Editing a nanobody against a QdtA cupin domain

The target was a sugar 3,4-ketoisomerase QdtA cupin domain-containing protein from an unclassified Nonlabens, and the binder was a 116-residue nanobody. All structures and binding outcomes described here were computed, and none was measured.

Target sequence: MIKPRLINGGIARDHRGSITFNNDLDLTAVKRMYCVHNENTDLRRGWQGHRIEQRWFTAIQGSFKVDLVHLDSFDVKMDYHSSFVLTGDISQTLWIPAGYVSCIKANTLENKLLIFADYKMGEIEDEYRFDLGHFNLF

Starting nanobody: QVQLQESGGGLVQAGGSLRLSCAASGNDLSDFVFGWYRQAPGKEREFVAGIGWEGTYYADSVKGRFTISRDNAKNTVYLQMNSLKPEDTAVYYCAARDLRAGTDYWGQGTQVTVSS

A model of the two together, with the target as the first chain:
């Protein structure tokens, strides 16, 4: 089972402001981009994910909690559930391999989560969805 | 709708072996994952083993002793249980998850009793 991981970058600062960068992030496979905004901190988006498609999540404003469950999972307490906090205050991208569903919750009222994916919309039938309560995590 | 039927349970002496079977009825089970759970009297149901798209998975208490496998031609999932211990005594349940529908299915269970 390939595990999700954080890919860390950096921030360069001077009198003009800052440049947030991530030189270890490889974008060669990316074919799609979109941005998520949650209207409030009570909303959850999920469970939604893919068997074939991989994704990259970067908080560019505010903070998000991202929960991940592997589609092979019957017991989320058996290392099949991962949880990450992403913030726009640092350069970090969460790489999500194929085989995961995600649940996204904003921690701040101002929030934007930038998402890359390696398939175009509708290119393959690869959408998997579960009710928020399905895995008994919330 | 999918139905799951377990078989192969029974009484066995400690150190012995049993093979459980789970026959799954239905068409197109290619997007299903399967697992075995067990429940001892007075305890909560616990995960034993799973077989999914990327591999097989085991609870620590059975790792190295139990093997899950799947025969797609027969729509059957097996649990080979070796080196059985009295603490393995439980009702064993087959479970399936339809990944497309997000729905779980459960068998009725089969009793496994391991005597000293």
């Amino acid at each position: 089972m390939i595990k999700p991981r954080l890919i860390n970058g950096g921030i360069a600062r001077d009198h003009r402001g800052s440049i947030t960068f991530n030189n270890d992030l490889d974008l060669t496979a990316v074919k799609r981009m979109y941005c998520v905004h949650n209207e409030n901190t009570d909303l959850r988006r999920g469970w939604q994910g893919h068997r074939i498609e991989q994704r990259w999540f970067t908080a560019i404003q505010g903070s998000f909690k991202v929960d991940l469950v592997h589609l092979d999972s019957f017991d989320v307490k058996m290392d099949y559930h991962s949880s990450f906090v992403l913030t726009g205050d640092i350069s970090q991208t969460l790489w999500i391999p194929a085989g995961y569903v995600s649940c996204i919750k904003a921690n701040t009222l101002e929030n934007k989560l930038l998402i890359f994916a390696d398939y175009k919309m509708g290119e393959i039938e690869d959408e998997y969805r579960f009710d928020l309560g399905h895995f008994n995590l919330f | 709708q999918v139905q799951l039927q377990e078989s192969g349970g029974g009484l066995v002496q400690a150190g012995g072996s049993l093979r459980l079977s789970c026959a799954a009825s239905g068409n197109d089970l290619s997007d299903f994952v399967f697992g075995w759970y067990r429940q001892a009297p007075g305890k909560e149901r616990e995960f034993v083993a799973g077989i999914g798209w990327e591999g097989t998975y085991y609870a620590d208490s059975v790792k190295g002793r139990f093997t899950i496998s799947r025969d797609n031609a027969k729509n059957t999932v097996y649990l080979q249980m070796n080196s059985l211990k009295p603490e393995d005594t439980a009702v064993y349940y087959c479970a399936a998850r339809d990944l497309r529908a997000g729905t779980d299915y459960w068998g009725q269970g089969t009793q496994v009793t391991v005597s000293s």

Numbering runs sequentially along each chain and follows no antibody scheme. The site included target strand residues H70 and Y128 to F130, the loop from L71 to D75, and other loop residues such as M1, R51, M78, Y80, E125 and H134. Each trial edited the parent, meaning the best design up to that point. All edits were to the binder.

Trial 1. Against the target, the G35Y and R100E variant was predicted to perform far worse than the parent, which was kept. Binder G35 in CDR1 had only grazed target F74, while R100 in CDR3 had hydrogen-bonded to Y128 and the E125 backbone. The variant had no reliable placement. Tyrosine may have been too bulky, or glutamate unsuited to the acidic stretch from target E125 to E127.

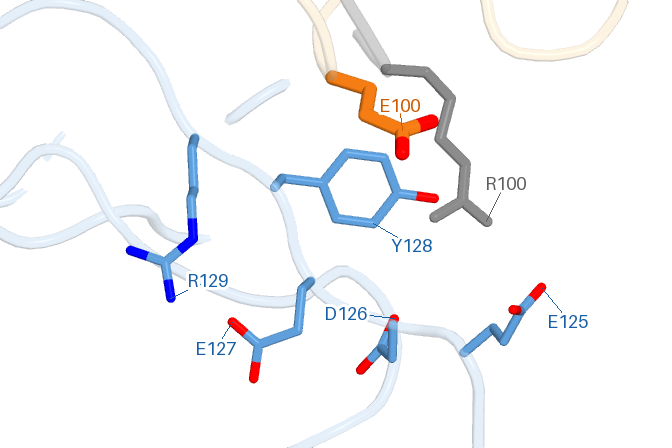
R100E near target E125 to R129, laid onto the parent's pose, with the old side chain gray, the new one orange and target residues blue. Dashes in these pictures mark polar contacts in a single prediction; only those that persist from model to model count as bonds in the text.

Trial 2. Next to the parent, the W53R and G102F variant was predicted to bind far worse, and it was dropped. Binder W53 in CDR2 had rested against target R51, and the backbone of G102 in CDR3 had hydrogen-bonded to H134. No dependable complex emerged. Arginine might have repelled R51, and phenylalanine might have crowded the space beside H134.

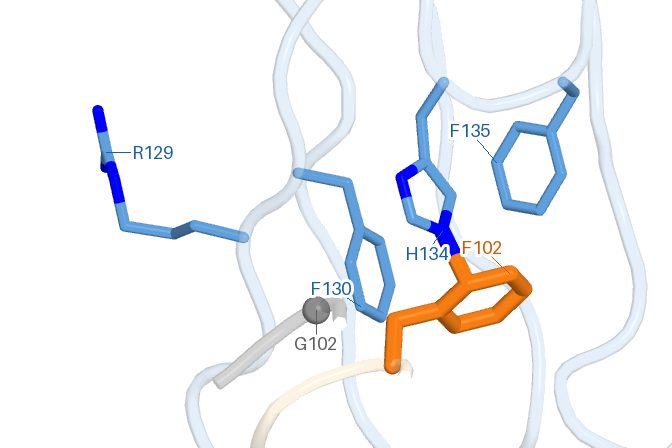
G102F beside target R129, F130, H134 and F135.

Trial 3. F34L with D104V likely disfavored complex formation strongly in the model, so the parent stayed. Binder F34 in CDR1 and D104 in CDR3 had merely brushed target F74 and H134, respectively. Such faint contacts did not explain why the variant could not be placed with any certainty.

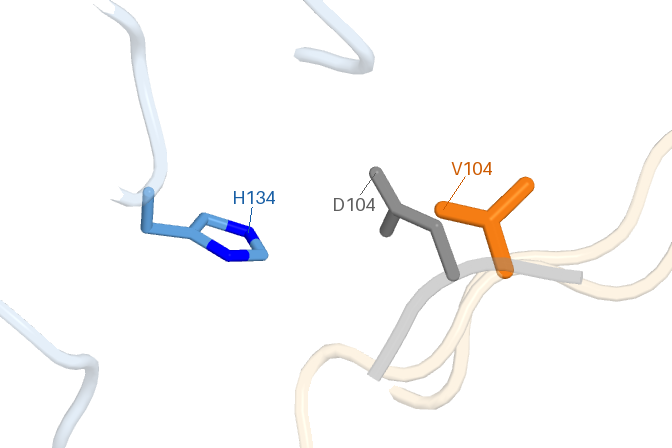
D104V beside target H134.

Trial 4. The variant with G52H, Y57N, R97E and L99Y was predicted to perform far worse than the parent and was set aside. In CDR2, binder G52 had lain at the edge of target D72, while Y57 had hydrogen-bonded to D72 and touched M1 and Y80. In CDR3, R97 had engaged target S73, F74, F130 and H134, and L99 had leaned on L71 and Y128. The model found no settled arrangement, and any of these changes in size or charge could have been responsible.

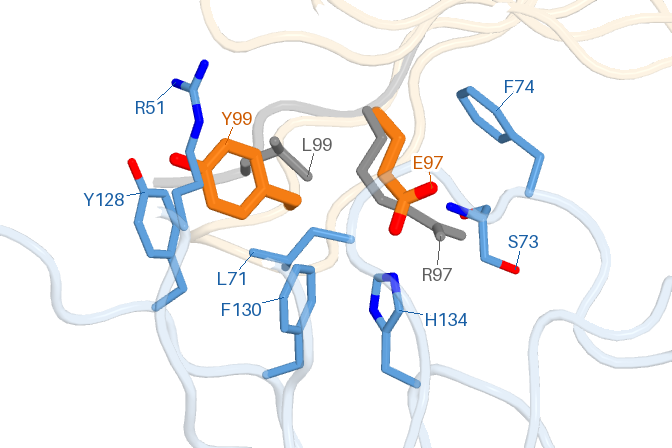
R97E and L99Y, laid onto the parent's pose, near target L71, S73, F74, Y128, F130 and H134.

Trial 5. Next to the parent, the G52L, Y58F, A96L and G102P variant was expected to bind far worse, and it was discarded. Binder G52, Y58 and A96 had only skimmed target D72, M78 and F74, respectively. Proline lacks a backbone NH and restricts loop shape, which may have disturbed the bond from binder position 102 to target H134. With no trustworthy pose, crowding by either leucine was also possible.

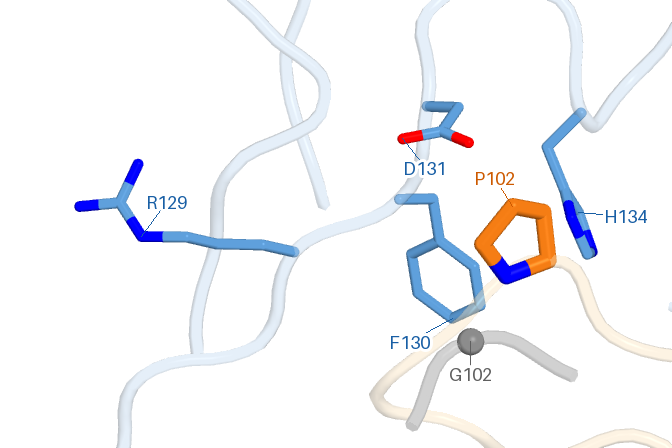
G102P, laid onto the parent's pose, near target R129, F130, D131 and H134.

Trial 6. Together, E54H, G55L, Y57I and R100H likely disfavored complex formation in the model, and the parent was retained. Binder H54 exchanged a hydrogen bond to target H70 for one to the R51 backbone, and L55 gained contact with M1, H70 and D72. However, I57 lost the tyrosine's bond to D72, and H100 still touched Y128 but no longer bonded to it or to E125. Binder Y37 and R97 also lost their bonds to target F74 and H134, respectively. The new contacts apparently did not make up for these losses.

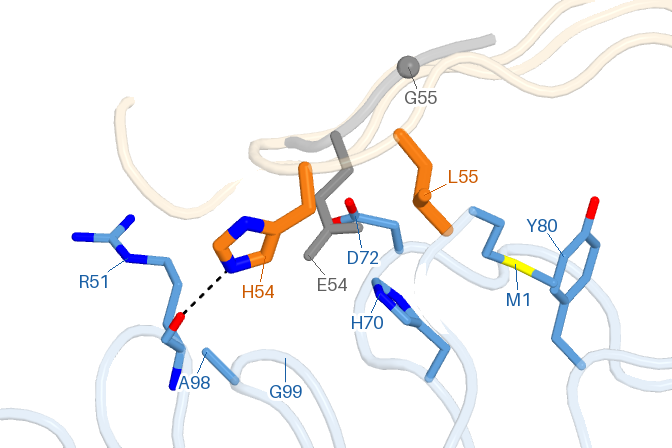
E54H and G55L among target M1, R51, H70, D72 and A98.

Trial 7. Against the target, the W53F variant was predicted to perform better than the parent, and it became the new parent. Like tryptophan, binder F53 lay against target R51 and hydrogen-bonded to D72 through its backbone. An aromatic face suits arginine's flat, charged end. The smaller ring may have fitted more easily, although the unchanged contacts did not explain the gain.

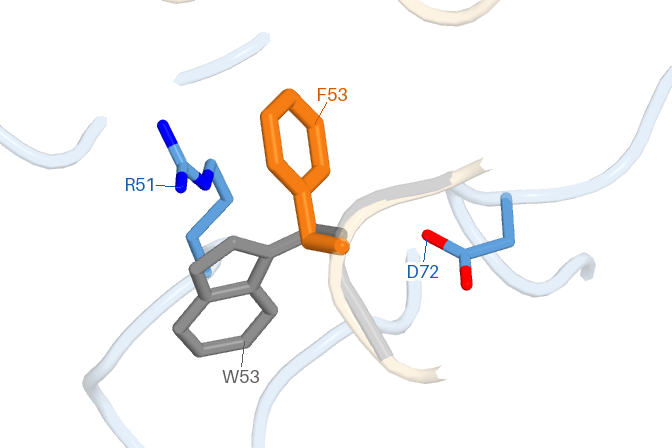
W53F beside target R51 and D72.

Trial 8. The D31N, G52N, A59Q and D104N variant was predicted to bind far worse than the parent, and none of its edits was kept. Binder D31 in CDR1 had formed a salt bridge with target R51, and D104 had hydrogen-bonded to H134 in this parent. G52 and A59 had made only glancing contacts. The resulting pose was too uncertain to read, but this was another failed variant with a side chain at position 52, hinting that glycine's small size or flexibility mattered there.

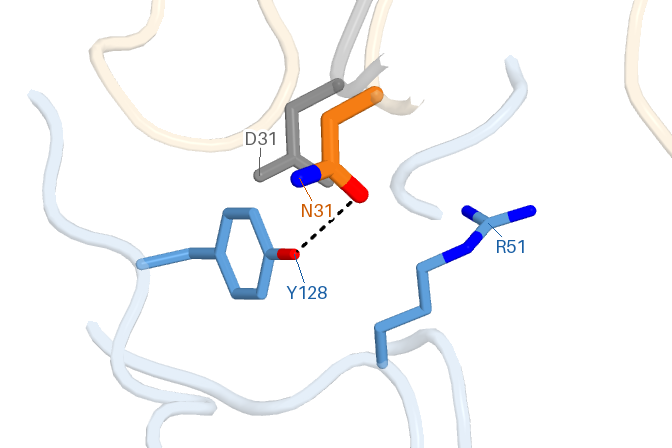
D31N beside target R51 and Y128.

Trial 9. E54Q with R97N likely disfavored complex formation by a wide margin in the model, leaving the parent in place. Binder E54 had hydrogen-bonded to target H70, and R97 had reached from the S73 backbone to F130 and H134. No credible complex was obtained. Glutamine preserves glutamate's length, whereas asparagine is much shorter than arginine, so lost reach at position 97 was a plausible cause.

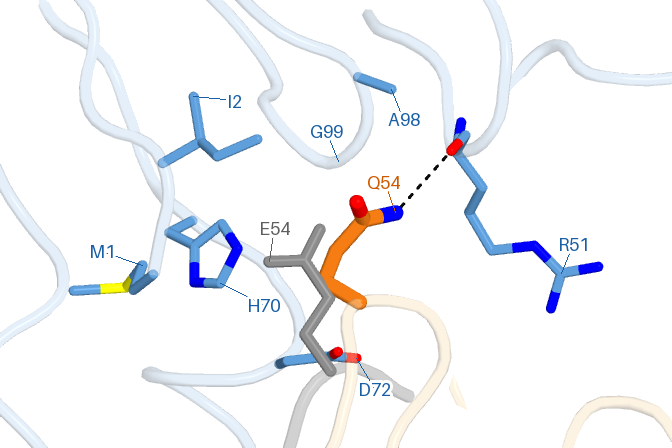
E54Q near target M1, R51, H70 and D72.

Trial 10. The V33I and G102A variant was predicted to outperform the parent, and both edits were carried forward. Binder I33 in CDR1 kept valine's contact with target F74 and also reached D72. A102 traded the backbone bond to target H134 for contact with F130. Binder Y37 and D104 lost their bonds to target F74 and H134, respectively. Each edit added just one carbon, perhaps filling space without crowding, but neither could be credited alone.

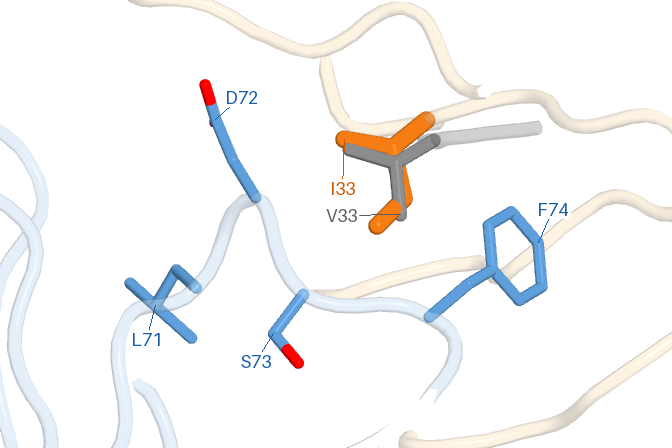
V33I beside target L71, D72, S73 and F74.

Trial 11. Next to the parent, the E54A variant was predicted to bind about equally well, and it was not adopted. Binder A54 lost all contact with target H70 but kept the backbone hydrogen bond to D72. The glutamate side chain therefore seemed to contribute little overall.

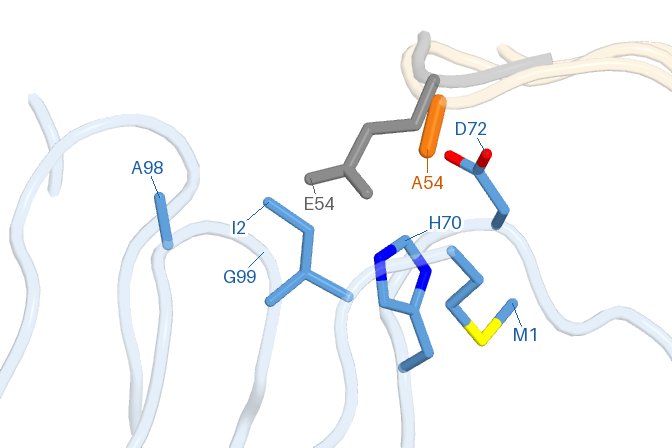
E54A near target M1, H70 and D72.

Trial 12. T103K likely left complex formation about the same in the model, and the parent was unchanged. Neither threonine nor lysine at this CDR3 position stayed in touch with the target, so the added charge apparently had no partner there.

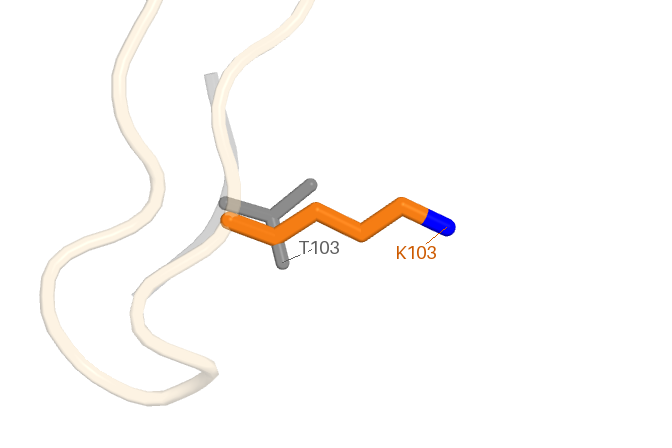
T103K, with no target residue close enough to be drawn.

Trial 13. Against the target, the D31N variant was predicted to perform on par with the parent, which was kept. Binder N31 replaced the salt bridge to target R51 with a hydrogen bond and still bonded to Y128, while binder Y37 regained its bond to the F74 backbone. A neutral polar group seemed sufficient, suggesting that D31N alone had not caused the decline in trial 8.

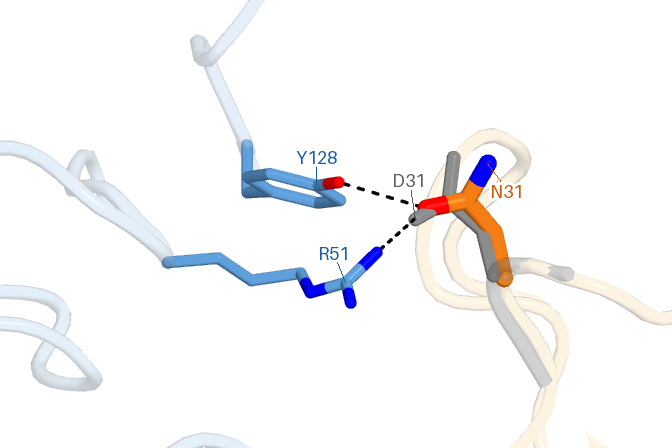
D31N next to target R51 and Y128.

Trial 14. The I33K, E54D, G55Y and R97L variant was expected to bind far worse than the parent and was dropped. Binder K33 gained hydrogen bonds to the target L71 and S73 backbones, and Y55 reached M1, I2 and H70. However, D54 put a negative charge close to target D72, and binder Y57 lost its bond to that residue. L97 gave up arginine's contacts with S73 and F130 and scarcely met F74. Repulsion and lost reach may have outweighed the additions.

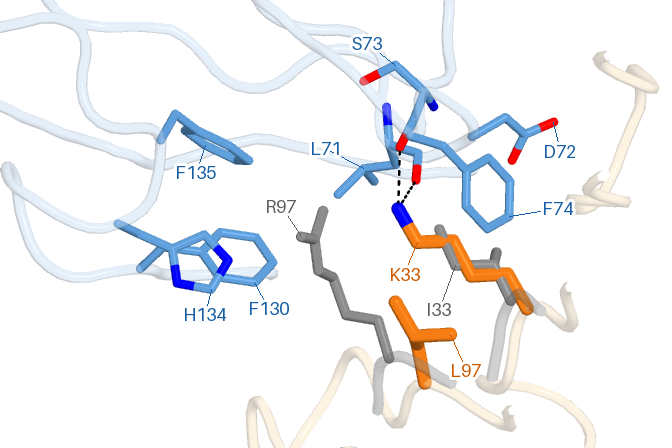
I33K and R97L near target L71 to F74, F130 and H134.

Trial 15. D31N with Y57Q likely made little difference to complex formation in the model, so the parent stayed. Binder N31 behaved as in trial 13. Q57 let go of target M1 and D72, kept Y80, touched S73 and hydrogen-bonded to the F74 and D75 backbones, while binder E54 left H70. The amide's new bonds may have compensated for the tyrosine's lost contacts.

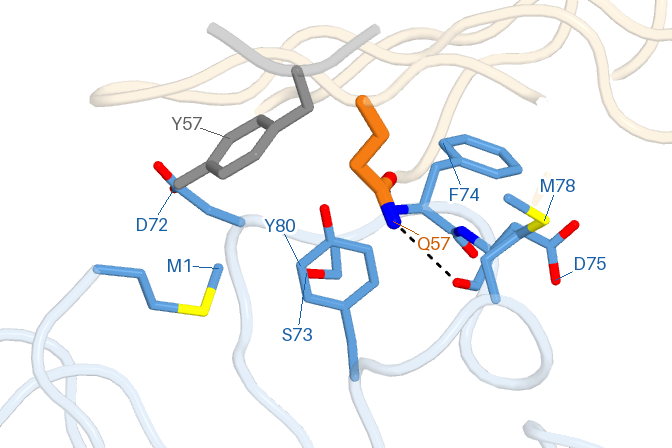
Y57Q among target M1, D72 to D75, M78 and Y80.

Trial 16. The R97K and R100L variant was predicted to perform worse than the parent and was not kept. Binder K97 touched target F74 and bonded to H134, but lost S73 and F130. R100 had bonded to the target E125 and E127 backbones and lain against Y128, whereas L100 only brushed this stretch. Arginine's broad, hydrogen-bonding tip probably mattered at one or both positions.

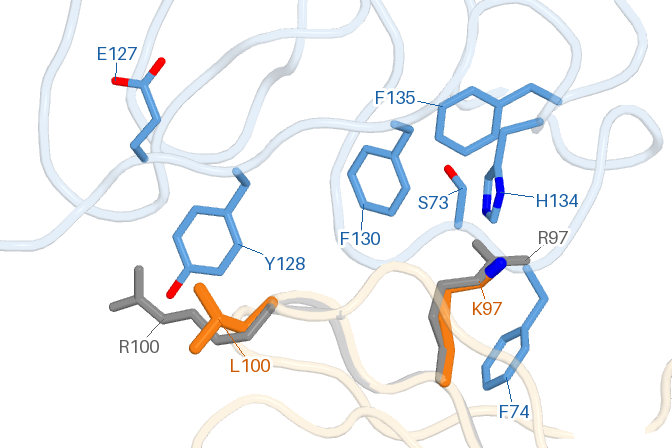
R97K and R100L near target S73, F74, E127, Y128, F130 and H134.

Trial 17. Next to the parent, the F32T, E54A, A95Y and T103K variant was predicted to bind better, and all its edits were kept. Binder positions 32 and 103 made no lasting target contact before or after, and A54 again kept only its backbone bond to target D72. Y95 in CDR3 met target F74 with a ring in place of a methyl group. Around it, binder Y57 gained contact with F74, Y37 traded packing on F74 for a bond to its backbone, and R97 left F74 while adding a bond to S73. Since E54A and T103K had each been neutral alone, A95Y or F32T probably contributed, though neither was isolated.

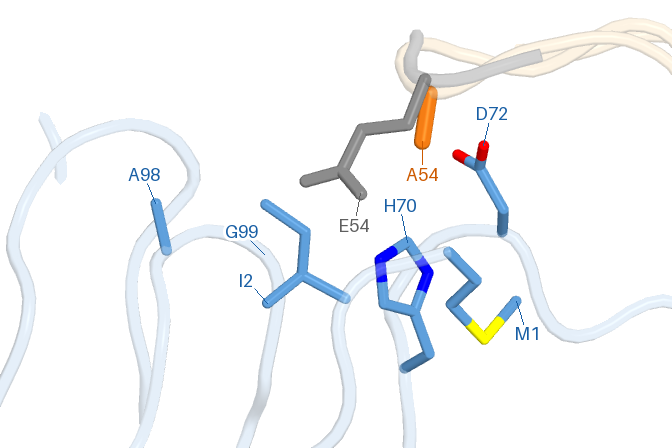
E54A close to target M1, H70 and D72.

The trial 17 variant was the best overall, carrying F32T, V33I, W53F, E54A, A95Y, G102A and T103K. It was predicted to bind far better than the starting nanobody, with a well-defined modelled interface.

Final nanobody: QVQLQESGGGLVQAGGSLRLSCAASGNDLSDTIFGWYRQAPGKEREFVAGIGFAGTYYADSVKGRFTISRDNAKNTVYLQMNSLKPEDTAVYYCYARDLRAAKDYWGQGTQVTVSS

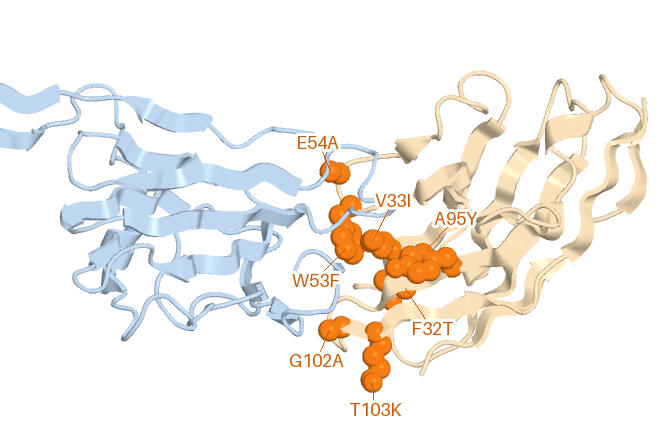
The final complex, with the target pale blue, the binder pale orange and the side chains that differ from the start as orange spheres.

The predictions favored a binder that surrounded target F74 with hydrophobic and aromatic side chains, here I33, F47, Y57 and Y95, with framework Y37 bonding to its backbone. Target D72 took hydrogen bonds from the backbone at binder positions 53 and 54 and from Y57, although glutamine was tolerated at 57. Target R51 suited phenylalanine at binder position 53 and aspartate or asparagine at 31. In CDR3, the favored design kept R97 at target S73 and F130, L99 and R100 against Y128, and a small alanine at 102 beside F130. Binder positions 54 and 103 tolerated alanine and lysine, respectively.

The predictions argued against replacing binder R97, R100 or G52, putting bulky residues at 55, using phenylalanine or proline at 102, or bringing a negative charge close to target D72. Those changes were only tried alongside others, so each remains a caution rather than an isolated effect.